Our target is a nitroreductase domain-containing protein from Bacteroidota: MKNPKPKNSNDEFHPFKYPFSTKTKLNRDFKAREGDFLDVLLTRRSSQKLGYIALEGIAELLYFTNKIHSISIDDSRFLISKRTVPSAGGRHPVDILVSMPSESARFLQYYNPIDHSLSELSISKDKQKSFFMEVNENLPIADCCLIWFSIQTKKTQSKYENAESLYWRDAGALIYCIQIVSTYLGFKSCPLGGLAIETFNSLFKTNNLISGGGILIGT

Our starting binder is a nanobody: EVQLVESGGGLVQPGGSLRLSCAASGRTDDDNIMGWFRQAPGQEREFVALITDTGDIIDYSDSAKGRFTISRDNAKNTVYLQMNSLKPEDTGVYFCAARNIDSNYPLYWGQGTQVTVSS

Backbone model:
């Protein structure tokens, strides 16, 4: 793995357009909770015993970890979103896919950080089943929420040569942010070690996404 | 394909007001930001204001803050720029633009509308 190097000028990049269907707007009306930051920081732990979590809890988690709250224009005329989690060059290559507990077949939803919504993906049900089976082999996902990272590597590659370490560091920062905010909200979480590479790669018709791994969220 | 049509420009005295409109057609979920830029003769286009398609994120240039207000009407797919307390330095061609936050591909531009502020 070579050192990242800023390019002299940004390469043109067109983001992958996910195939959407039903959109669900998430609640944004969250009040600050009292809490000791150091207590949250020092009590954060991974847990493999995860119970049911409702959509409202995930909406609050994503509101603080991923919702874009402001946008600026840099000197090169590119828009830079300001997010809770830092990212190299402001690129933010990690997309959030969400699967809530379901009595029927589970499915993936794209989280839109601009409008704070979940959009069901119009992708193969059989391929989604294969993906969830592979994830479930590592840790049962039963009653908890699965958050999976879909990395648009070309976002980072548009600005940096040898960008691989940068977008993996971005994914790591996001995992930590999700865990610490989960602890603050009284949830449990467990990062997953597996990438489900083959089944993830079968979900979308593109070479522009890689699997970034995921995290389970529950109570 | 996005098409943007500006209107509302004109000649106004210092201290006056104008309301610019930008009607958009052909927009998709990929074009989630609209905004206004302006260009004085011999200058590069400069940012004035932006708004997201949901309207919950708005930003202004330093020269526009407190005097200009960007808004949108989703039913008409139209973005507005209300310009108050106009100054001669606000003179220029005002362009509507649309783009995706996650892309560095070129902004879609309208044809522009002339704003002239002179006594």
């Amino acid at each position: 793995m070579k050192n990242p190097k800023p390019k002299n000028s940004n390469d043109e990049f067109h983001p992958f357009k996910y195939p959407f269907s039903t959109k669900t707007k998430l609640n944004r009306d969250f009040k600050a909770r009292e809490g000791d930051f150091l207590d949250v920081l020092l009590t954060r732990r991974s847990s493999q015993k995860l119970g049911y979590i409702a959509l409202e809890g995930i909406a609050e988690l994503l509101y603080f970890t991923n919702k874009i709250h402001s946008i600026s224009i840099d000197d090169s005329r590119f828009l830079i979103s300001k997010r809770t989690v830092p990212s190299a060059g402001g690129r933010h290559p990690v997309d959030i896919l969400v699967s809530m507990p379901s009595e029927s077949a589970r499915f993936l939803q794209y989280y839109n950080p601009i409008d704070h919504s979940l959009s069901e993906l119009s992708i193969s049900k059989d391929k989604q089943k294969s993906f969830f089976m592979e994830v479930n082999e590592n840790l049962p996902i039963a009653d908890c929420c699965l958050i999976w990272f879909s990395i648009q590597t070309k976002k980072t590659q548009s600005k940096y040569e040898n960008a691989e370490s940068l977008y993996w560091r971005d994914a790591g920062a996001l995992i930590y942010c999700i865990q610490i905010v989960s602890t603050y909200l009284g949830f449990k979480s467990c990062p997953l070690g597996g990438l489900a590479i083959e089944t993830f790669n079968s979900l979308f018709k593109t070479n522009n996404l890689i699997s970034g791994g995921g995290i389970l969220i529950g109570t | 394909e996005v098409q943007l049509v500006e209107s509302g420009g004109g000649l106004v005295q210092p201290g006056g007001s104008l309301r610019l409109s930008c009607a958009a057609s052909g927009r998709t979920d990929d074009d989630n930001i609209m905004g206004w830029f302006r260009q004085a003769p011999g200058q590069e286009r400069e940012f004035v204001a932006l708004i997201t398609d949901t309207g919950d994120i708005i930003d202004y240039s330093d020269s526009a803050k407190g005097r200009f207000t960007i808004s949108r009407d989703n039913a008409k797919n139209t973005v507005y720029l209300q310009m108050n307390s106009l100054k001669p330095e606000d003179t220029g061609v005002y362009f509507c633009a649309a783009r995706n936050i996650d892309s560095n591909y070129p902004l879609y531009w309208g044809q522009g509308t002339q704003v002239t502020v002179s006594s």

Residues are numbered sequentially along each chain, not by an antibody scheme. Nothing here is measured: every structure and outcome is a prediction.

Let's look at the site. The target offers hydrophobic strand residues, including Ile71, Ile73 and Leu79, a loop running from Asn10 through Lys17 to Phe20, and another loop carrying Ile114 and Asp115. The starting nanobody, our first working design, reaches this surface with all three CDR loops.

## Mutant 1: CDR1 and CDR3

The form carrying N32D, R99F, D102P and Y105W is predicted to grip the target more tightly. In CDR1, Asp32 adds a hydrogen bond to target Asn112. In CDR3, Phe99 trades a hydrogen bond for contact with target Ile73, while Pro102 gives up a salt bridge and meets target Tyr18 and Tyr110. Trp105 spreads beyond target Glu12 to Phe13 and Ser76 through Phe78. Extra buried surface plausibly helps, though no single swap can take credit. We keep all four.

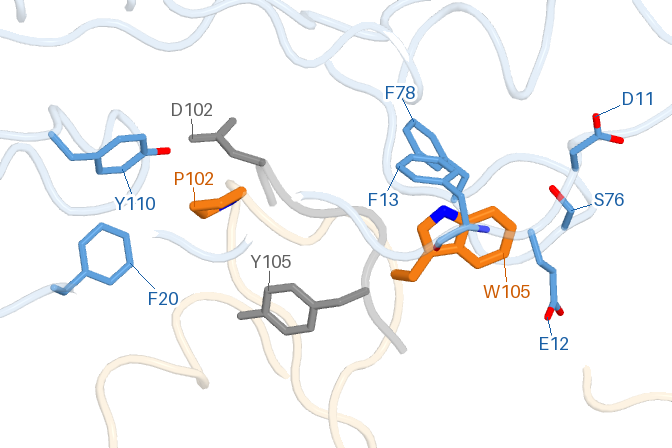
D102P and Y105W near target Glu12, Phe78 and Tyr110, with the old binder overlaid on the new pose, old side chains gray, new ones orange and target residues blue. Each close-up shows one of several predicted models, with close polar atoms joined by dashes; the text follows the consensus of the predictions, so the two can differ.

## Mutant 2: positions 33 and 103

Computationally, the binder carrying I33L and S103G binds less favorably than the working design. In CDR1, Leu33 keeps target Ile114 but loses Leu79, and in CDR3, Gly103 only grazes target Pro15, where serine rested. The pose shifts and binder Asp32 loses its hydrogen bond. Either swap could be responsible, and we drop both.

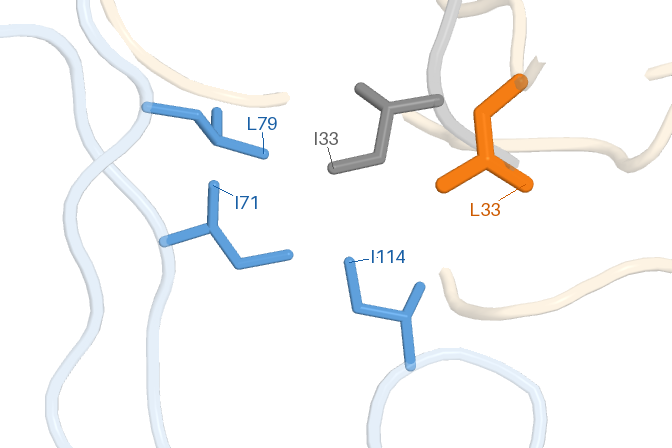
I33L beside target Ile71, Leu79 and Ile114.

## Mutant 3: CDR2 and CDR3

The binder bearing D53E, F99M and P102G is predicted to perform like the working design. Glu53 gains a salt bridge to target Lys25, but Met99 loses target Ile73, and Gly102 leaves the target's tyrosines as the pose shifts. Gains and losses may cancel. The working design stays.

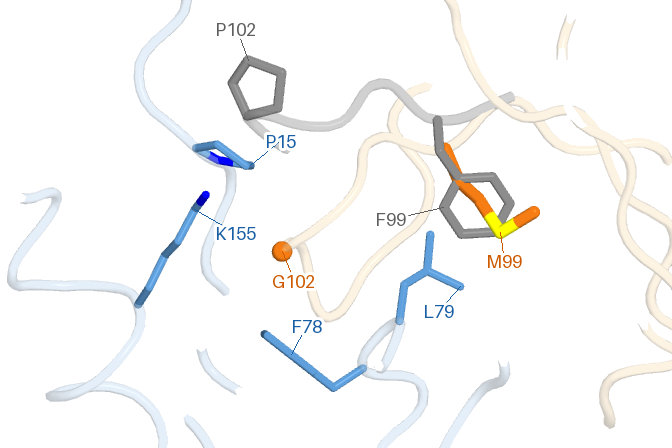
P102G and F99M near target Pro15, Phe78 and Leu79, with the old binder overlaid on the new pose.

## Mutant 4: position 32

Bottom line on D32M: poorer predicted binding. Aspartate hydrogen-bonds to target Asn112 and touches Ile114, whereas methionine finds no lasting partner. A short polar side chain seems worthwhile here, even near the negative charge of target Asp115. We keep aspartate.

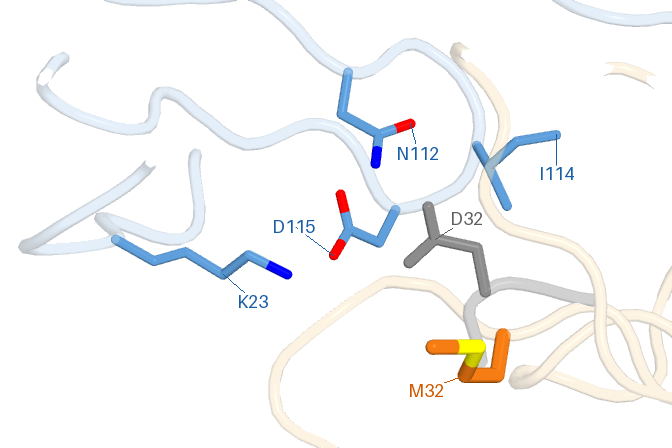
D32M beside target Asn112, Ile114 and Asp115.

## Mutant 5: position 29

The D29E form is expected to hold the target about as tightly. The longer CDR1 side chain settles against target Phe20, which aspartate only brushes, but this contact apparently adds little. We leave it behind.

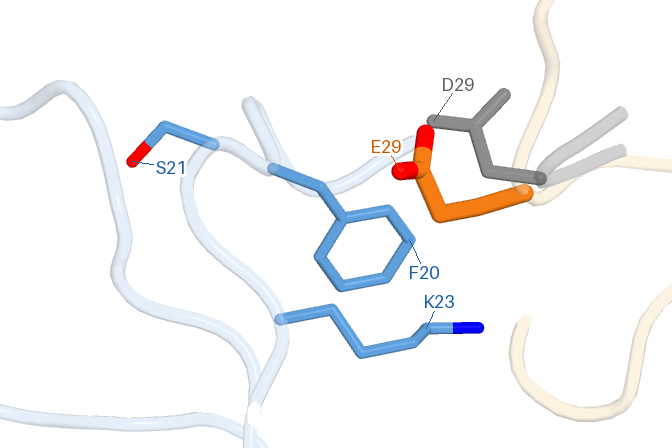
D29E near target Phe20, Ser21 and Lys23.

## Mutant 6: across the CDRs

With I33F, L50M and I101W, computed binding compares very unfavorably with the working design. Phe33 keeps the same partners, Met50 loses target Ile73, and Trp101 gains target Ile68 and a hydrogen bond to Tyr110. Meanwhile, binder Thr52, Ile57 and Phe99 each lose contact with a target isoleucine. The added bulk may disturb neighboring packing. None goes forward.

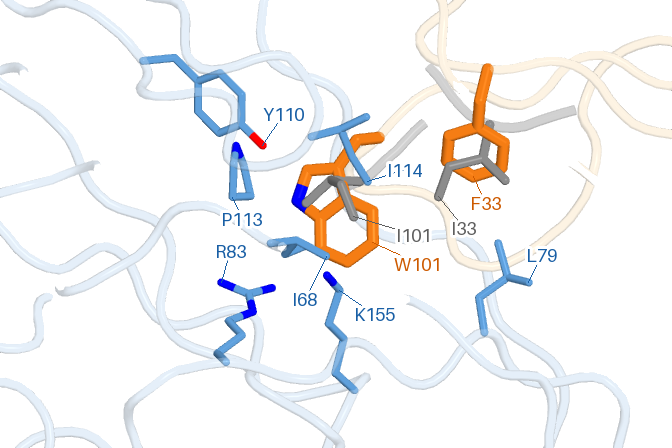
I101W and I33F among target Ile68, Leu79, Tyr110 and Ile114.

## Mutant 7: position 108

In the model, Y108F performs like the working design. This CDR3 tyrosine scarcely reaches target Lys17, and phenylalanine makes no stable contact, so the hydroxyl seems dispensable. Tyrosine stays.

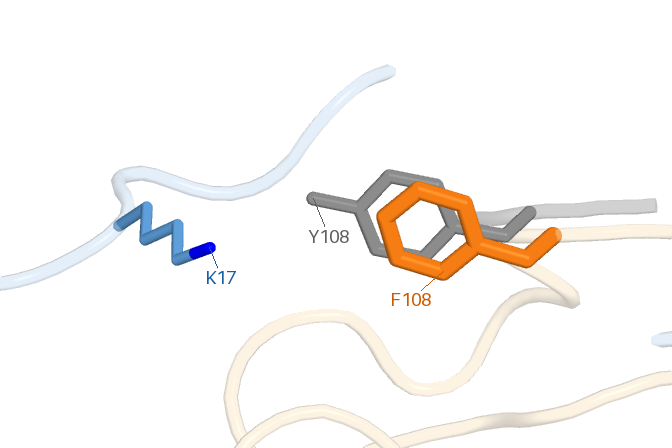
Y108F near target Lys17.

## Mutant 8: position 106

The verdict on P106Y: much poorer predicted binding. Proline only skims target Arg77. Tyrosine hydrogen-bonds to the backbone of target Phe13 and touches Pro15, but the binder takes a different pose. Proline's rigid ring may therefore matter for shaping CDR3, and we keep it.

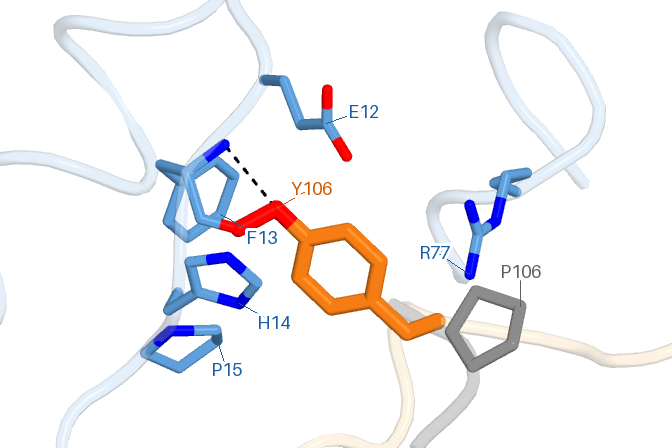
P106Y with target Phe13, Pro15 and Arg77.

## Mutant 9: positions 57, 100 and 103

The form with I57L, N100R and S103A is predicted to grip more tightly. In CDR2, Leu57 keeps target Ile68 and Ile71 but loses Ser70. Ala103 touches target Pro15 as serine did, and Arg100 replaces an unengaged asparagine with a like charge near target Lys17. These contacts don't explain the gain, though new ones elsewhere, such as binder Ile101 against target Tyr110, may contribute. All three swaps go forward.

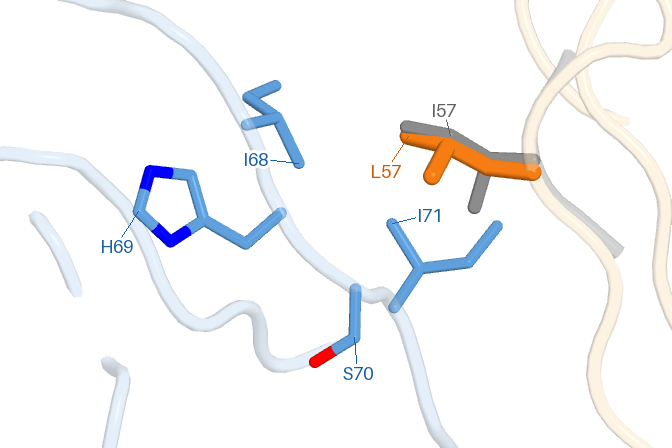
I57L beside target Ile68 through Ile71.

## Mutant 10: position 107

Computationally, L107D binds more favorably than the working design. Leucine hardly reaches target His14, while aspartate hydrogen-bonds to it and forms a salt bridge with target Lys17. An acid appears to suit this polar, basic spot, and the backbones of binder Arg100 and Pro102 now bond to that lysine too. We adopt the swap.

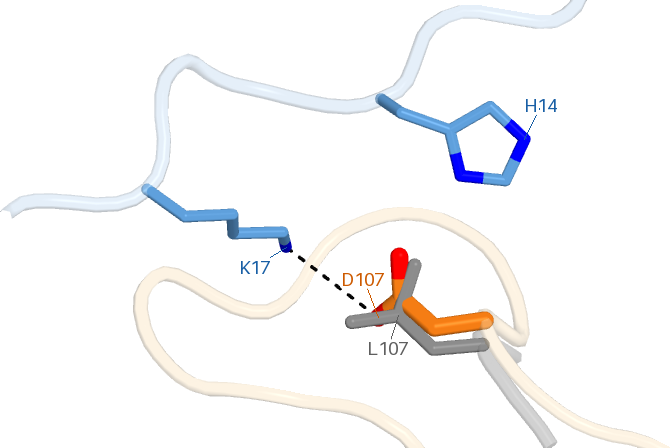
L107D with target His14 and Lys17.

## Mutant 11: positions 53 and 104

The binder bearing D53S and N104G is predicted to outperform the working design. Ser53 replaces an unengaged acid near target Asp115. Gly104 sheds asparagine's side-chain contacts but keeps the backbone hydrogen bond with target Leu79, and binder Trp105 gains one with target Phe13. Less repulsion or a more pliable loop could explain it. We keep both.

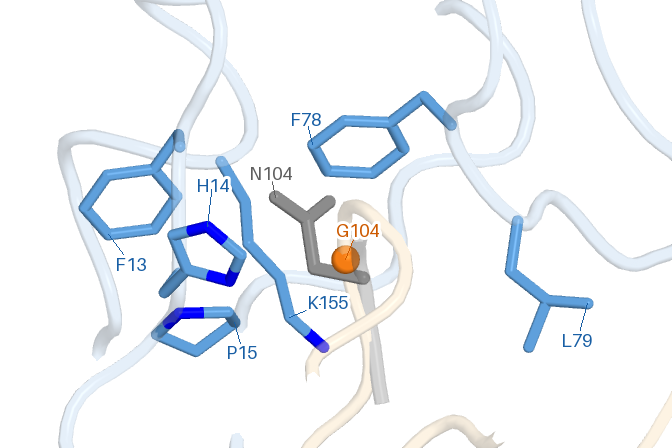
N104G among target Phe13, Pro15, Phe78 and Leu79.

## Mutant 12: position 50

Bottom line on L50F: weaker predicted binding. This CDR2 leucine lies along target Ile71, Ser72 and Ile73. Phenylalanine keeps only the last of these while reaching target Leu79, and binder Trp105 loses its new backbone bond. The ring seems to fit the strand less well, so leucine stays.

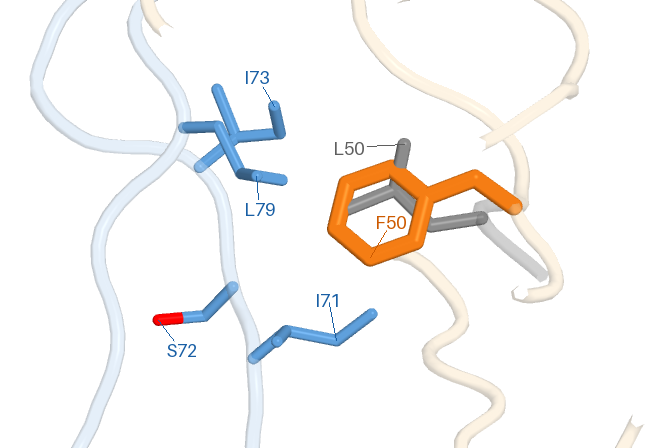
L50F against target Ile71, Ser72, Ile73 and Leu79.

## Mutant 13: position 33

The I33V form is expected to grip more tightly. Valine keeps target Leu79 and releases Ile114. Elsewhere, binder Thr52 gains target Ile71, and binder Trp105 reaches target Asn10 and hydrogen-bonds to the Asp11 backbone. Perhaps the smaller side chain lets the loops settle closer. Valine joins the working design.

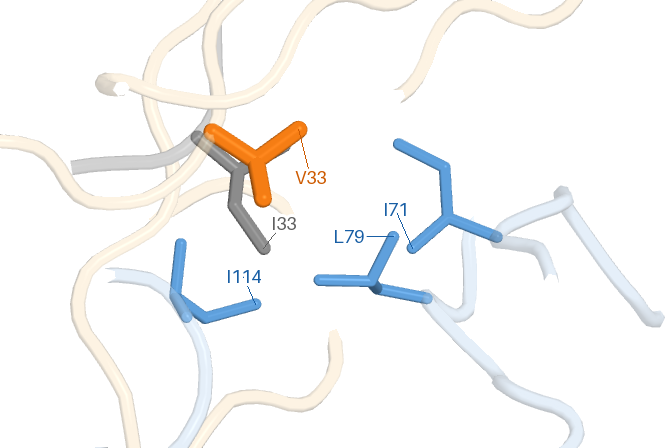
I33V beside target Ile71, Leu79 and Ile114.

## Mutant 14: positions 32 and 105

With D32Q and W105Q, computed binding is far less favorable. Gln32 loses the hydrogen bond to target Asn112. Gln105 still bonds to target Phe13, but gives up tryptophan's contacts with Asn10, Asp11, Arg77 and Phe78. Both losses could matter, and we take neither swap.

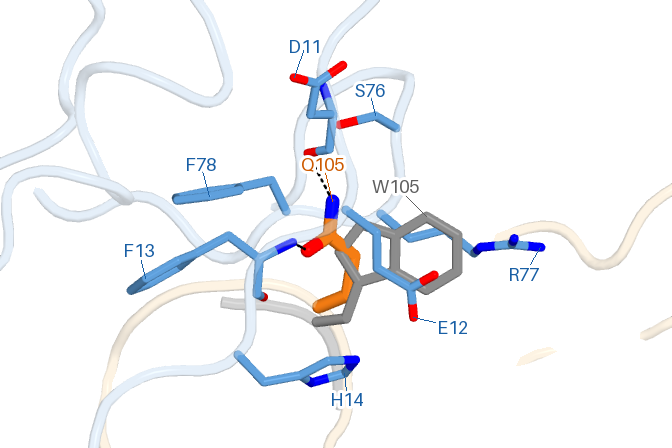
W105Q among target Asp11, Phe13, Arg77 and Phe78.

## Mutant 15: CDR2 and position 99

The binder bearing L50F, L57F, D59G and F99V is predicted to fall far short of the working design. Phe57 adds target His69 and Ser70, but Phe50 and Gly59 both lose target Ser72, and Val99 loses target Ile73. Thinner coverage of that stretch may be the cost, though we can't apportion it. We discard all four.

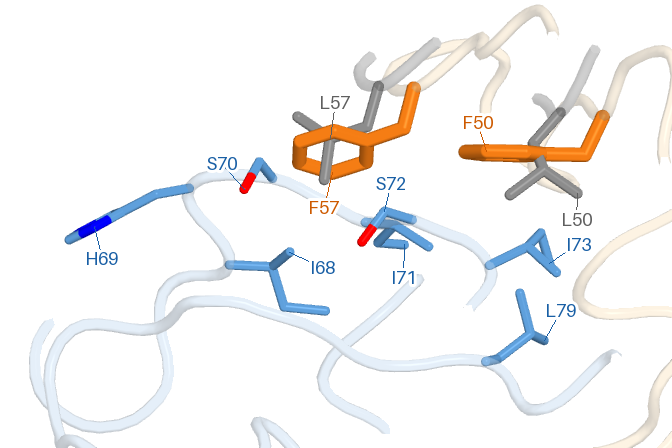
L57F and L50F along target Ile68 through Ile73.

## Mutant 16: position 99

The verdict on F99D: much poorer predicted binding. Aspartate gains a salt bridge to target Lys17 but abandons Ile73 and Leu79, and binder framework residue Phe37 also loses target Ile73. An ion pair apparently cannot replace this hydrophobic cluster. Phenylalanine stays.

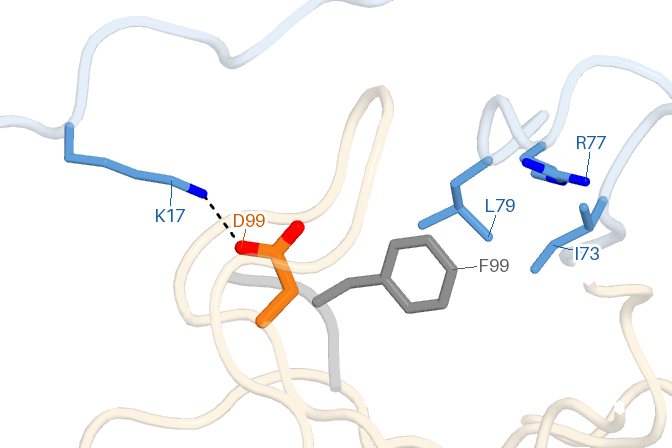
F99D with target Lys17, Ile73 and Leu79.

## What the target wants

The best design is mutant 13, predicted to bind far better than the start. It carries N32D, I33V, D53S, I57L, R99F, N100R, D102P, S103A, N104G, Y105W and L107D.

Here is its sequence: EVQLVESGGGLVQPGGSLRLSCAASGRTDDDDVMGWFRQAPGQEREFVALITSTGDLIDYSDSAKGRFTISRDNAKNTVYLQMNSLKPEDTGVYFCAAFRIPAGWPDYWGQGTQVTVSS

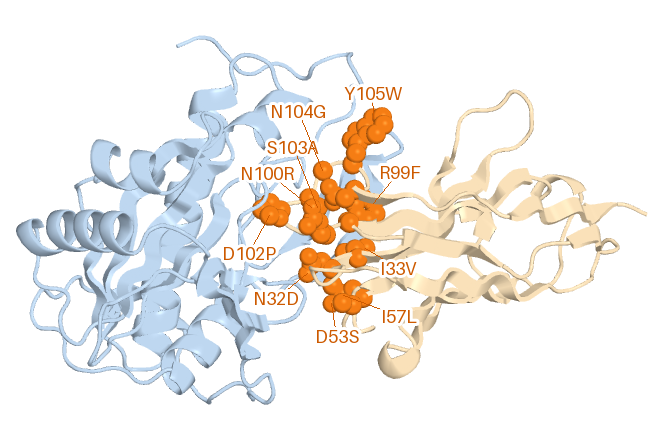
The final complex, with the target pale blue, the binder pale orange and side chains that differ from the start as orange spheres.

The predictions favor well-sized hydrophobic side chains over the target's Ile71, Ile73 and Leu79: binder Phe99, Leu50 and a small Val33. Around them, they favor short acids with specific partners, binder Asp32 for target Asn112 and binder Asp107 for target His14 and Lys17. In CDR3 they favor keeping Pro106, along with Pro102, Gly104 and a broad Trp105, although those three are tested only alongside other swaps.

They argue against an acid at binder position 99, an aromatic ring at 50 or 106, methionine at 32, and enlarging several interface residues at once. On this target, a new contact often fails to improve predicted binding when it costs the packing around it.